An aspartate on a helix, with two leucines and a proline nearby, marks this site on a TIGR01244 family sulfur transferase from Marinomonas. The binder is a nanobody, numbered sequentially along its chain. All structures and binding effects here come from computation, not experiment.

Target: MLRKIITDNYSVSEQISLDDVDTLAKSGVTLIICNRPDGEEEGQLPFADIAAYAKEKDIRAEHIPFVGGQMAESDVEAFKAAIQNAKNIHAYCRTGNRSGQIWQAAQ

Starting nanobody: QVQLQESGGGLVQPGGSLRLSCAASGDKVIIRLNGWYRQSPGKQRELVATIMKNGPSNHVYSVKGRFTISRENAKNAWYLQMNSLKPEDTGVYYCHAVQSKRSVSWGQGTQVTVSS

Predicted structure:
């Protein structure tokens, strides 16, 4: 996982694996946000698998997907609601770019 | 990558039962999460249940109490026991495996039809 720290409270990465969820749990992440739609590529790990695994690590998981370049105001509002009162947040998409962009839009 | 084969689908009356089986080949691969997804007519594929290696199971709310996922480590197989079947359970059921990296595998699907 190529994890990029945006702030003390927010990091981004490319598509995560189950091993990456373990790493995020050990680092104290309490919320994972997926900005990637399911089915963007063959063999993509579905969000529901990540969410099921994260739950067993006491990590909340939220799906706020959007296509690159097509971020809607409703996506930003859902993101703001998801991060409210959350600490140690990690977001991912295909490359991390969408997850960085929605963070900036929510500030 | 593992190859997955489902079996046990078919036609059943409402209130009936079916047991789906998934067999994995490729004995050098560690499977971290085993699952079942389904695709109802006109809908996207959705999670039904998961089970982790030596860990807990999870079922979506709509099937909780009716379906039970189980895993048989010695056979590299997992199962979905489906009881009290309803017409809305009709669809193609896919077994699913997540390996230690980003590798995921899907079966070809087995049809389950619940009809009076």
């Amino acid at each position: 996982m190529l994890r990029k720290i945006i702030t003390d409270n927010y990091s981004v990465s490319e598509q995560i694996s189950l091993d990456d969820v373990d790493t995020l749990a050990k680092s104290g992440v309490t919320l994972i946000i997926c900005n990637r739609p399911d089915g963007e590529e063959e063999g993509q790990l579905p969000f529901a698998d990540i969410a099921a695994y994260a739950k067993e690590k006491d990590i909340r998981a939220e799906h706020i997907p959007f296509v690159g370049g097509q971020m809607a105001e409703s996506d930003v509002e859902a993101f703001k609601a998801a991060i409210q009162n959350a600490k140690n947040i990690h977001a991912y998409c295909r490359t991390g770019n969408r997850s960085g962009q929605i963070w900036q839009a929510a500030q | 990558q593992v190859q997955l084969q489902e079996s046990g689908g078919g036609l059943v009356q409402p209130g009936g039962s079916l047991r789906l089986s998934c067999a994995a080949s490729g004995d050098k691969v560690i499977i971290r999460l085993n699952g079942w997804y389904r695709q109802s007519p006109g809908k996207q594929r959705e999670l039904v249940a998961t089970i982790m290696k030596n860990g807990p199971s999870n079922h979506v709310y709509s099937v909780k109490g009716r379906f039970t996922i189980s895993r048989e480590n010695a056979k590299n197989a997992w199962y979905l026991q489906m009881n009290s079947l309803k017409p809305e359970d009709t669809g193609v059921y896919y077994c699913h495996a997540v390996q230690s990296k980003r590798s995921v595998s899907w079966g070809q699907g087995t049809q389950v039809t619940v009809s009076s």

That aspartate is target Asp49, initially hydrogen bonded to nanobody Tyr37 and His96. Each variant is compared with the parent sequence, meaning the best design so far. Replacements are always in the nanobody.

The first variant changes Arg32 to Ser, Met52 to Arg and Lys101 to Glu. Arg32, in CDR1, forms salt bridges with target Asp19 and Asp22, hydrogen bonds to Tyr53 and rests on Leu18. Met52, in CDR2, lies against target Tyr53 and Glu56, while Lys101, in CDR3, has no lasting contact. Computed binding drops sharply. Arg52 hydrogen bonds to target Tyr53, but both of Arg32's bridges vanish and Glu101 sits beside Asp19, probably repelling it.

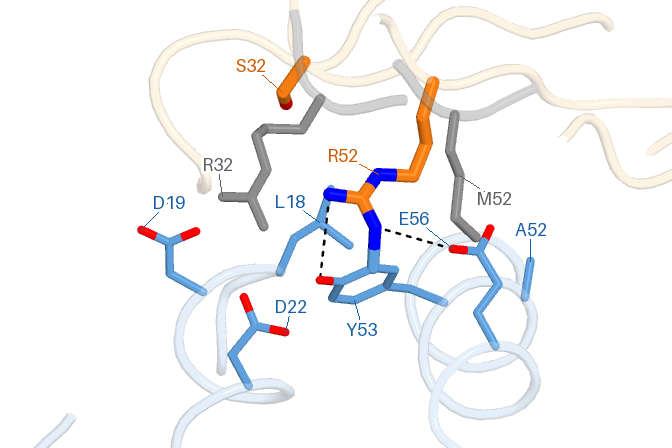
Met52 to Arg and Arg32 to Ser near target Asp19, Asp22 and Tyr53, with old side chains gray, new ones orange and target residues blue. These views use one predicted model apiece and draw its polar contacts as dashes; the discussion ignores those that don't recur across predictions.

Next come Asn58 to Trp, Val98 to His and Ser100 to Asn. Val98, in CDR3, nestles against target Leu18, Leu45 and Asp49; Asn58 grazes target Ala52 and Lys55, and Ser100 grazes Asp19. The variant underperforms in silico. His98 keeps the same neighbors, though a polar ring may suit the leucines less well, and the other two gain no contacts.

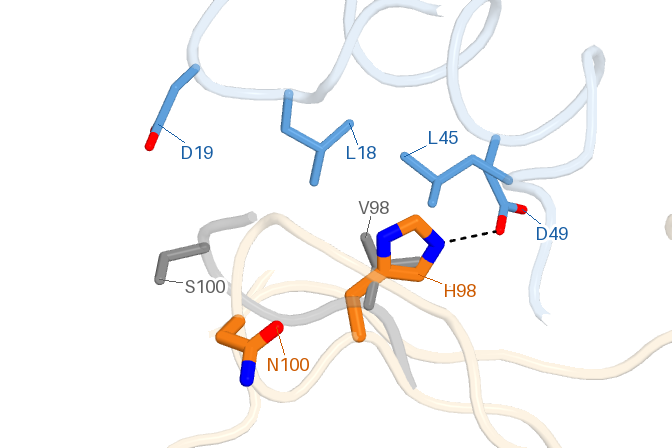
Val98 to His and Ser100 to Asn near target Leu18, Asp19, Leu45 and Asp49.

Asn54 to Asp alters a CDR2 residue with no regular target partner. Computed binding is essentially unchanged, and the parent sequence stays. The aspartate also finds no partner, which probably explains the indifference.

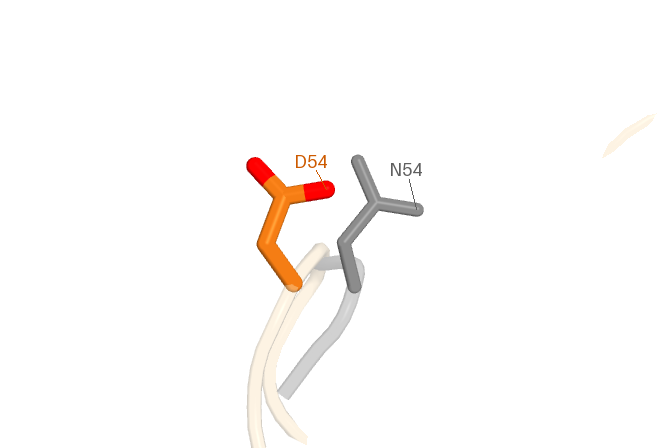
Asn54 to Asp, with no target residue close enough to draw.

Val29 to Ile and Asn34 to Ser in CDR1, plus Gly55 to Lys in CDR2, replace three residues without stable target contacts. This combination outperforms in silico and becomes the parent sequence. Lys55 just reaches target Glu56, a plausible charge match. Nanobody Val104 gains contacts with target Gly43 and Pro46, while Pro56 leaves the interface. No single replacement can claim the gain.

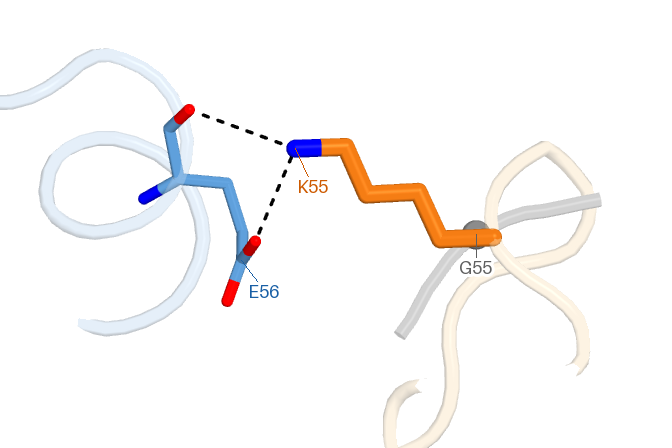
Gly55 to Lys beside target Glu56.

Ile30 to Pro changes another CDR1 position off the interface. Computed binding goes up, and the proline is carried forward. It makes no steady contact either, although nanobody Val98 packs more consistently on target Asp49. Proline may help by stiffening the loop leading into Arg32.

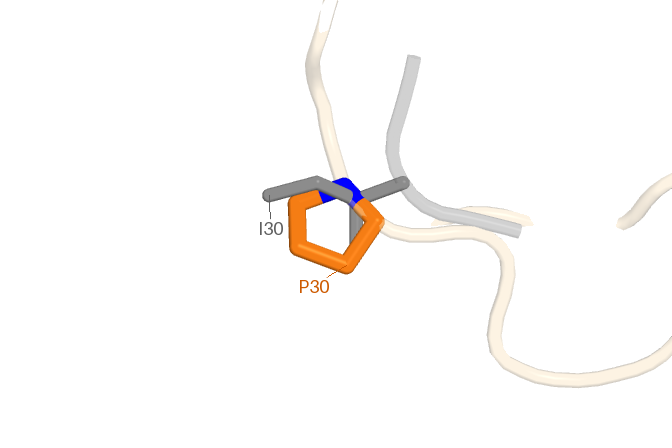
Ile30 to Pro, with no target residue within drawing range.

Leu33 to Lys, Arg102 to Ile and Val104 to Gln arrive together. Leu33, in CDR1, rests on target Asp49. In CDR3, Arg102 bridges to target Glu14 and Asp20 and lies along Gln15 to Ser17, while Val104 covers Leu45 and Pro46 and shares a backbone hydrogen bond with Gly43. The variant underperforms badly in silico. No reliable binding mode emerges, so the cause cannot be traced.

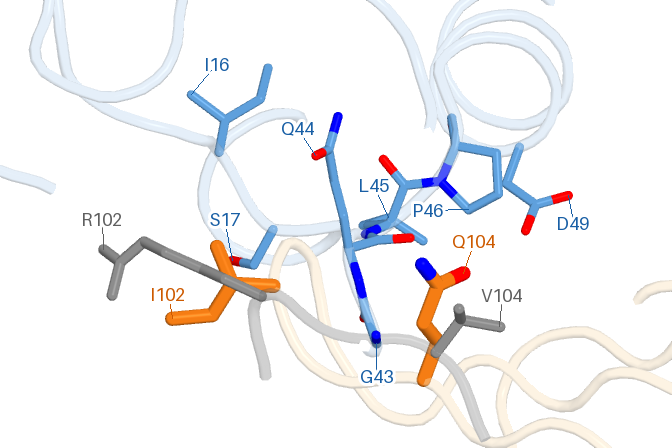
Arg102 to Ile and Val104 to Gln, laid onto the earlier pose near target Ser17, Leu45 and Pro46.

Met52 to Tyr swaps a flexible side chain lying across target Ala52, Tyr53 and Glu56 for a ring. Computed binding goes down. Tyr52 misses target Ala52, and nanobody Lys55 loses packing against Glu56. Methionine probably molds to this helix better.

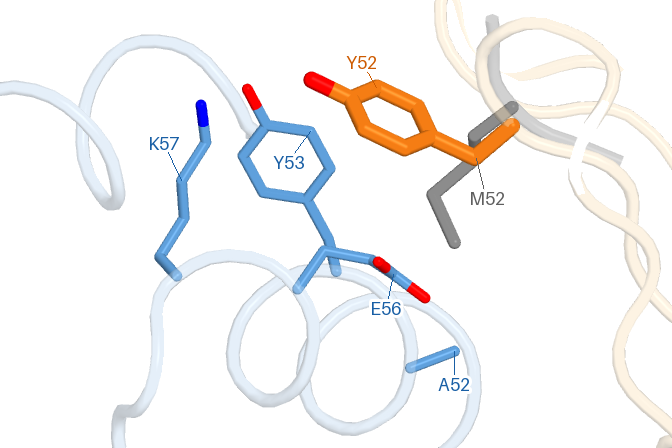
Met52 to Tyr against target Ala52, Tyr53 and Glu56.

Arg32 to Gly, Val98 to Asp and Ser100 to Thr involve the partner of target Asp19 and Asp22, the valine on Leu18 and Leu45, and a glancing contact with Asp19. The result is a steep fall in computed binding. Gly32 and Thr100 hold nothing, and Asp98 brings its negative charge close to target Asp49. Lost attraction and added repulsion likely compound.

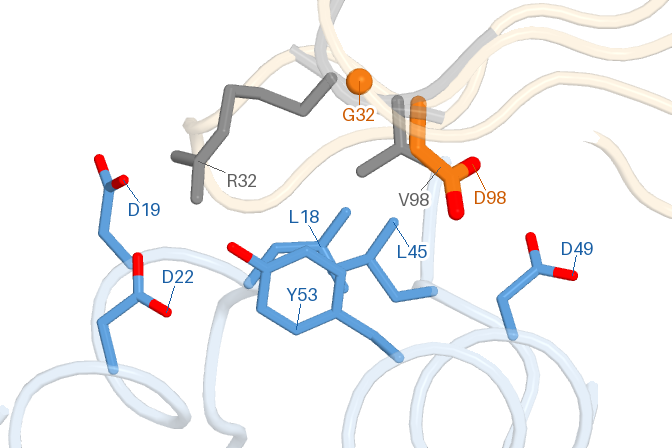
Val98 to Asp and Arg32 to Gly near target Asp19, Asp22, Leu45 and Asp49.

Leu33 to Arg puts a positive charge where leucine leans on target Asp49. In silico, it underperforms by a wide margin. Arg33 does bridge to target Glu56 and hydrogen bond to the Asp49 backbone, but nanobody Met52 and Lys55 both lose Glu56. The new bridge seems to displace existing contacts, so matching charges is not enough.

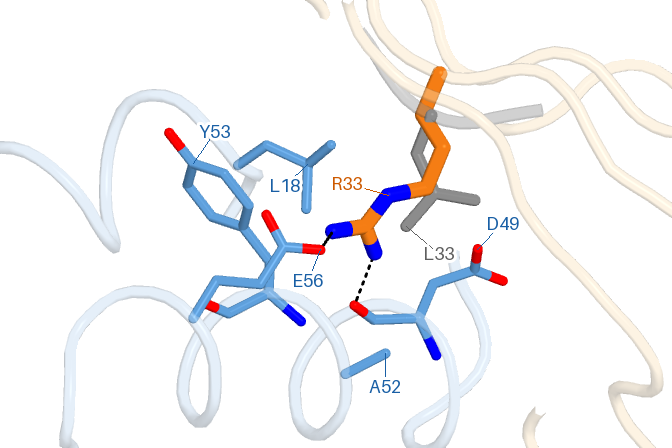
Leu33 to Arg near target Asp49, Tyr53 and Glu56.

In CDR3, His96 to Asn, Val98 to Trp and Lys101 to Trp replace a hydrogen bond partner of target Asp49, the valine against Leu18 and Leu45, and a lysine skimming Ser17 and Leu45. Computed binding falls heavily. The complex has no dependable predicted arrangement; crowding by the tryptophans is only a guess.

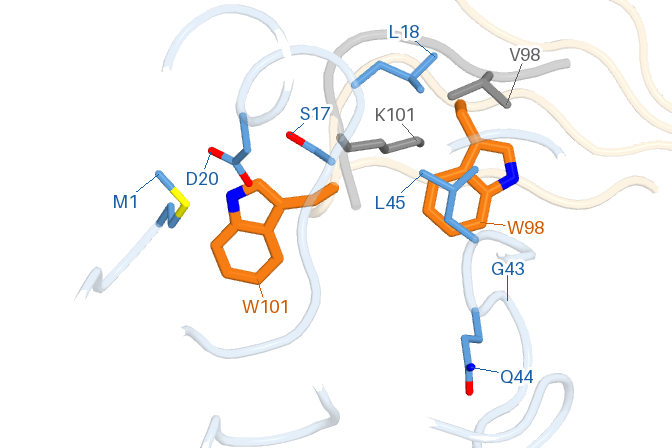
Val98 to Trp and Lys101 to Trp near target Ser17, Leu18 and Leu45.

Another variant combines Arg32 to His, Arg102 to Lys and Val104 to Thr. The arginines pair with target Asp19 and Asp22, and with Glu14 and Asp20, respectively; the valine covers Leu45 and Pro46. It strongly underperforms in silico. Thr104 preserves the valine's contacts and Lys102 retains target Glu14 and Ser17, but His32 disengages. The missing salt bridges are the likeliest cost.

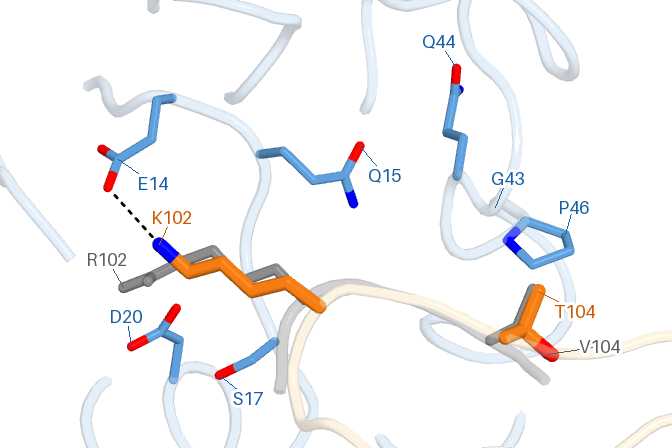
Arg102 to Lys and Val104 to Thr near target Glu14, Asp20 and Pro46.

With Arg32 to Leu, Leu33 to Asn and Ser100 to Tyr, the old contacts include target Asp19 and Asp22, Asp49, and a faint touch on Asp19, respectively. Computed binding goes far down. Leu32 and Asn33 both meet target Leu18, and Tyr100 leans on Asp19. Such packing apparently cannot substitute for charge pairing.

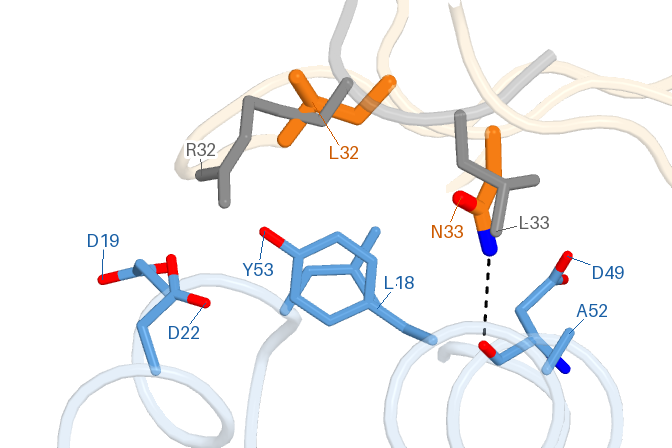
Arg32 to Leu and Leu33 to Asn near target Leu18, Asp19, Asp22 and Asp49.

Arg32 to Glu, Leu33 to Ser and Val104 to Leu alter the residues on the target's aspartate pair, on Asp49, and on Leu45 and Pro46. The loss in computed binding is large. The nanobody shifts, Glu32 has no partner, Ser33 hardly reaches target Asp49, and Leu104 lacks the bond to Gly43. Glutamate is probably unwelcome beside two aspartates.

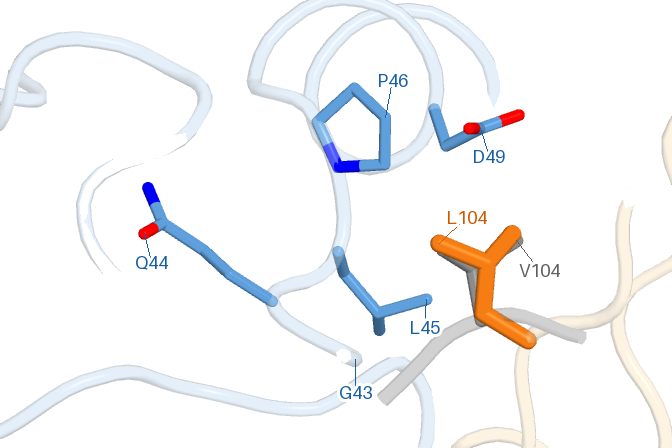
Val104 to Leu near target Gly43, Leu45 and Pro46.

Then come Arg32 to Met, Leu33 to Phe and Ser103 to Arg. The first two old residues engage the target's aspartate pair and Asp49, while Ser103 brushes Gly43 and Leu45. This variant markedly underperforms in silico. Phe33 spreads over target Leu18, Asp49 and Ala52, but Met32 only grazes Tyr53 and Arg103 only grazes Gly43. Added charge elsewhere seemingly fails to replace Arg32.

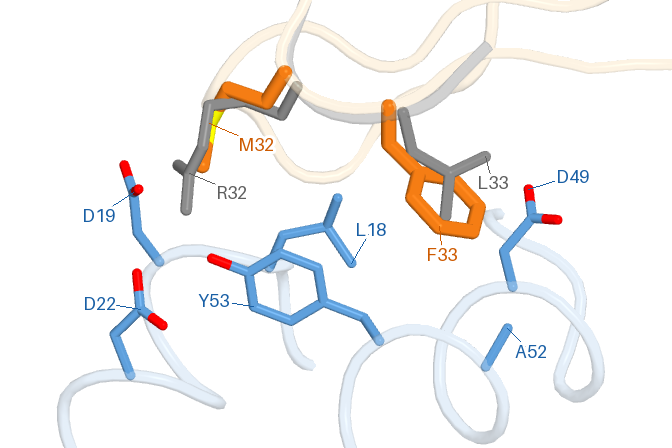
Leu33 to Phe and Arg32 to Met near target Leu18, Asp49, Ala52 and Tyr53.

Val98 to His, Arg102 to Ser and Val104 to Thr change the valines flanking target Leu45 and the arginine reaching Glu14 and Asp20. Computed binding declines steeply. Ser102 loses all steady contact, His98 loses target Asp49, and Thr104 keeps only Leu45, suggesting a looser CDR3 overall.

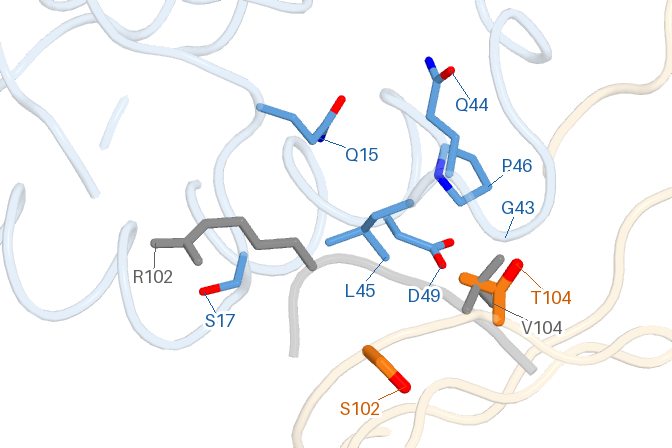
Val104 to Thr and Arg102 to Ser near target Gln15, Ser17, Leu45 and Pro46.

Val104 to Thr alone isolates the residue touching target Gly43, Leu45 and Pro46. It underperforms in silico. Threonine loses Gly43 and Pro46 here, though it kept them alongside His32 and Lys102. Its hydroxyl probably suits this nonpolar patch less well than valine's methyl.

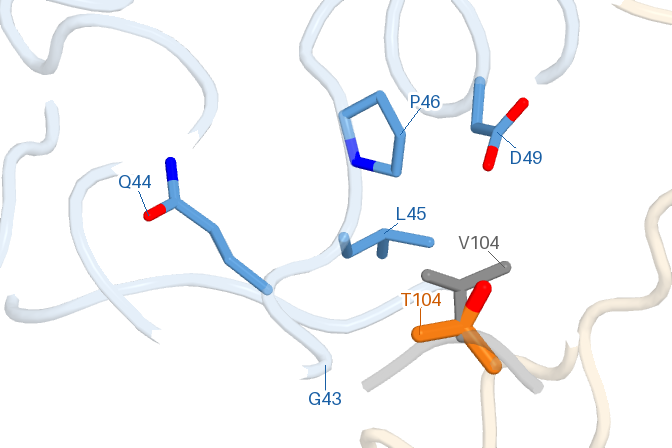
Val104 to Thr beside target Gly43, Leu45 and Pro46.

Ser57 to Thr, Gln99 to Leu and Lys101 to Asp change two residues without steady contacts and the lysine skimming target Ser17 and Leu45. Computed binding goes up, and all three are kept. Of these, only Thr57 touches the target, lightly at Glu56. Nanobody His96 gains packing on target Asp49, while Arg102 loses its bridge to Glu14. These contacts do not readily explain the gain.

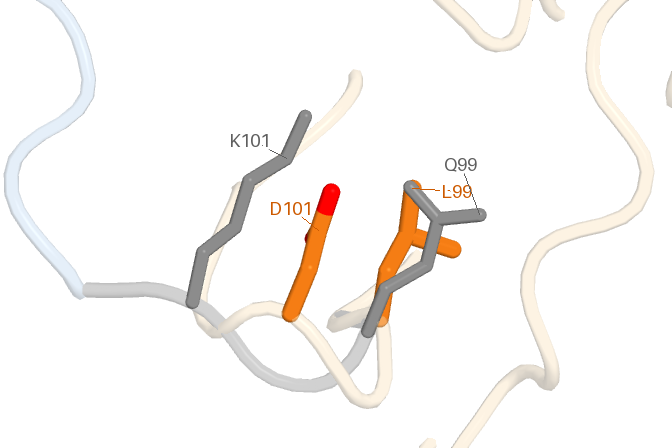
Lys101 to Asp and Gln99 to Leu, with the old binder laid onto the new pose and no target residue close enough to draw.

That variant is the best overall, with a confidently modelled interface and predicted binding far above the start. It carries Ile29, Pro30, Ser34, Lys55, Thr57, Leu99 and Asp101.

Final nanobody: QVQLQESGGGLVQPGGSLRLSCAASGDKIPIRLSGWYRQSPGKQRELVATIMKNKPTNHVYSVKGRFTISRENAKNAWYLQMNSLKPEDTGVYYCHAVLSDRSVSWGQGTQVTVSS

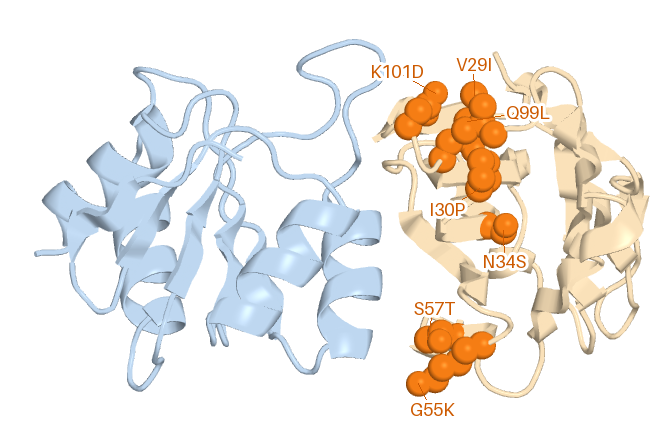
The final complex, with the target pale blue, the binder pale orange and changed side chains as orange spheres.

For this target, the predictions favor arginine at nanobody position 32, facing target Asp19, Asp22 and Tyr53. Every variant lacking it fares far worse, although each carries other replacements too. The same caveat applies to Arg102, which finishes touching only target Ser17. Nanobody Tyr37 and His96 supply hydrogen bonds to target Asp49, with Leu33 packed alongside. Compact nonpolar Val98 and Val104 suit the target's leucines, while framework Trp106 and Leu47 cover target Pro46 and Ala48. Flexible Met52 fits target Ala52 and Tyr53, and Lys55 pairs with Glu56.

The predictions argue against arginine at nanobody position 33, tyrosine at 52, threonine at 104 and, less certainly, acidic side chains pressed against target aspartates. They favor preserving the central contacts and varying the loop positions around them, where all the gains arise.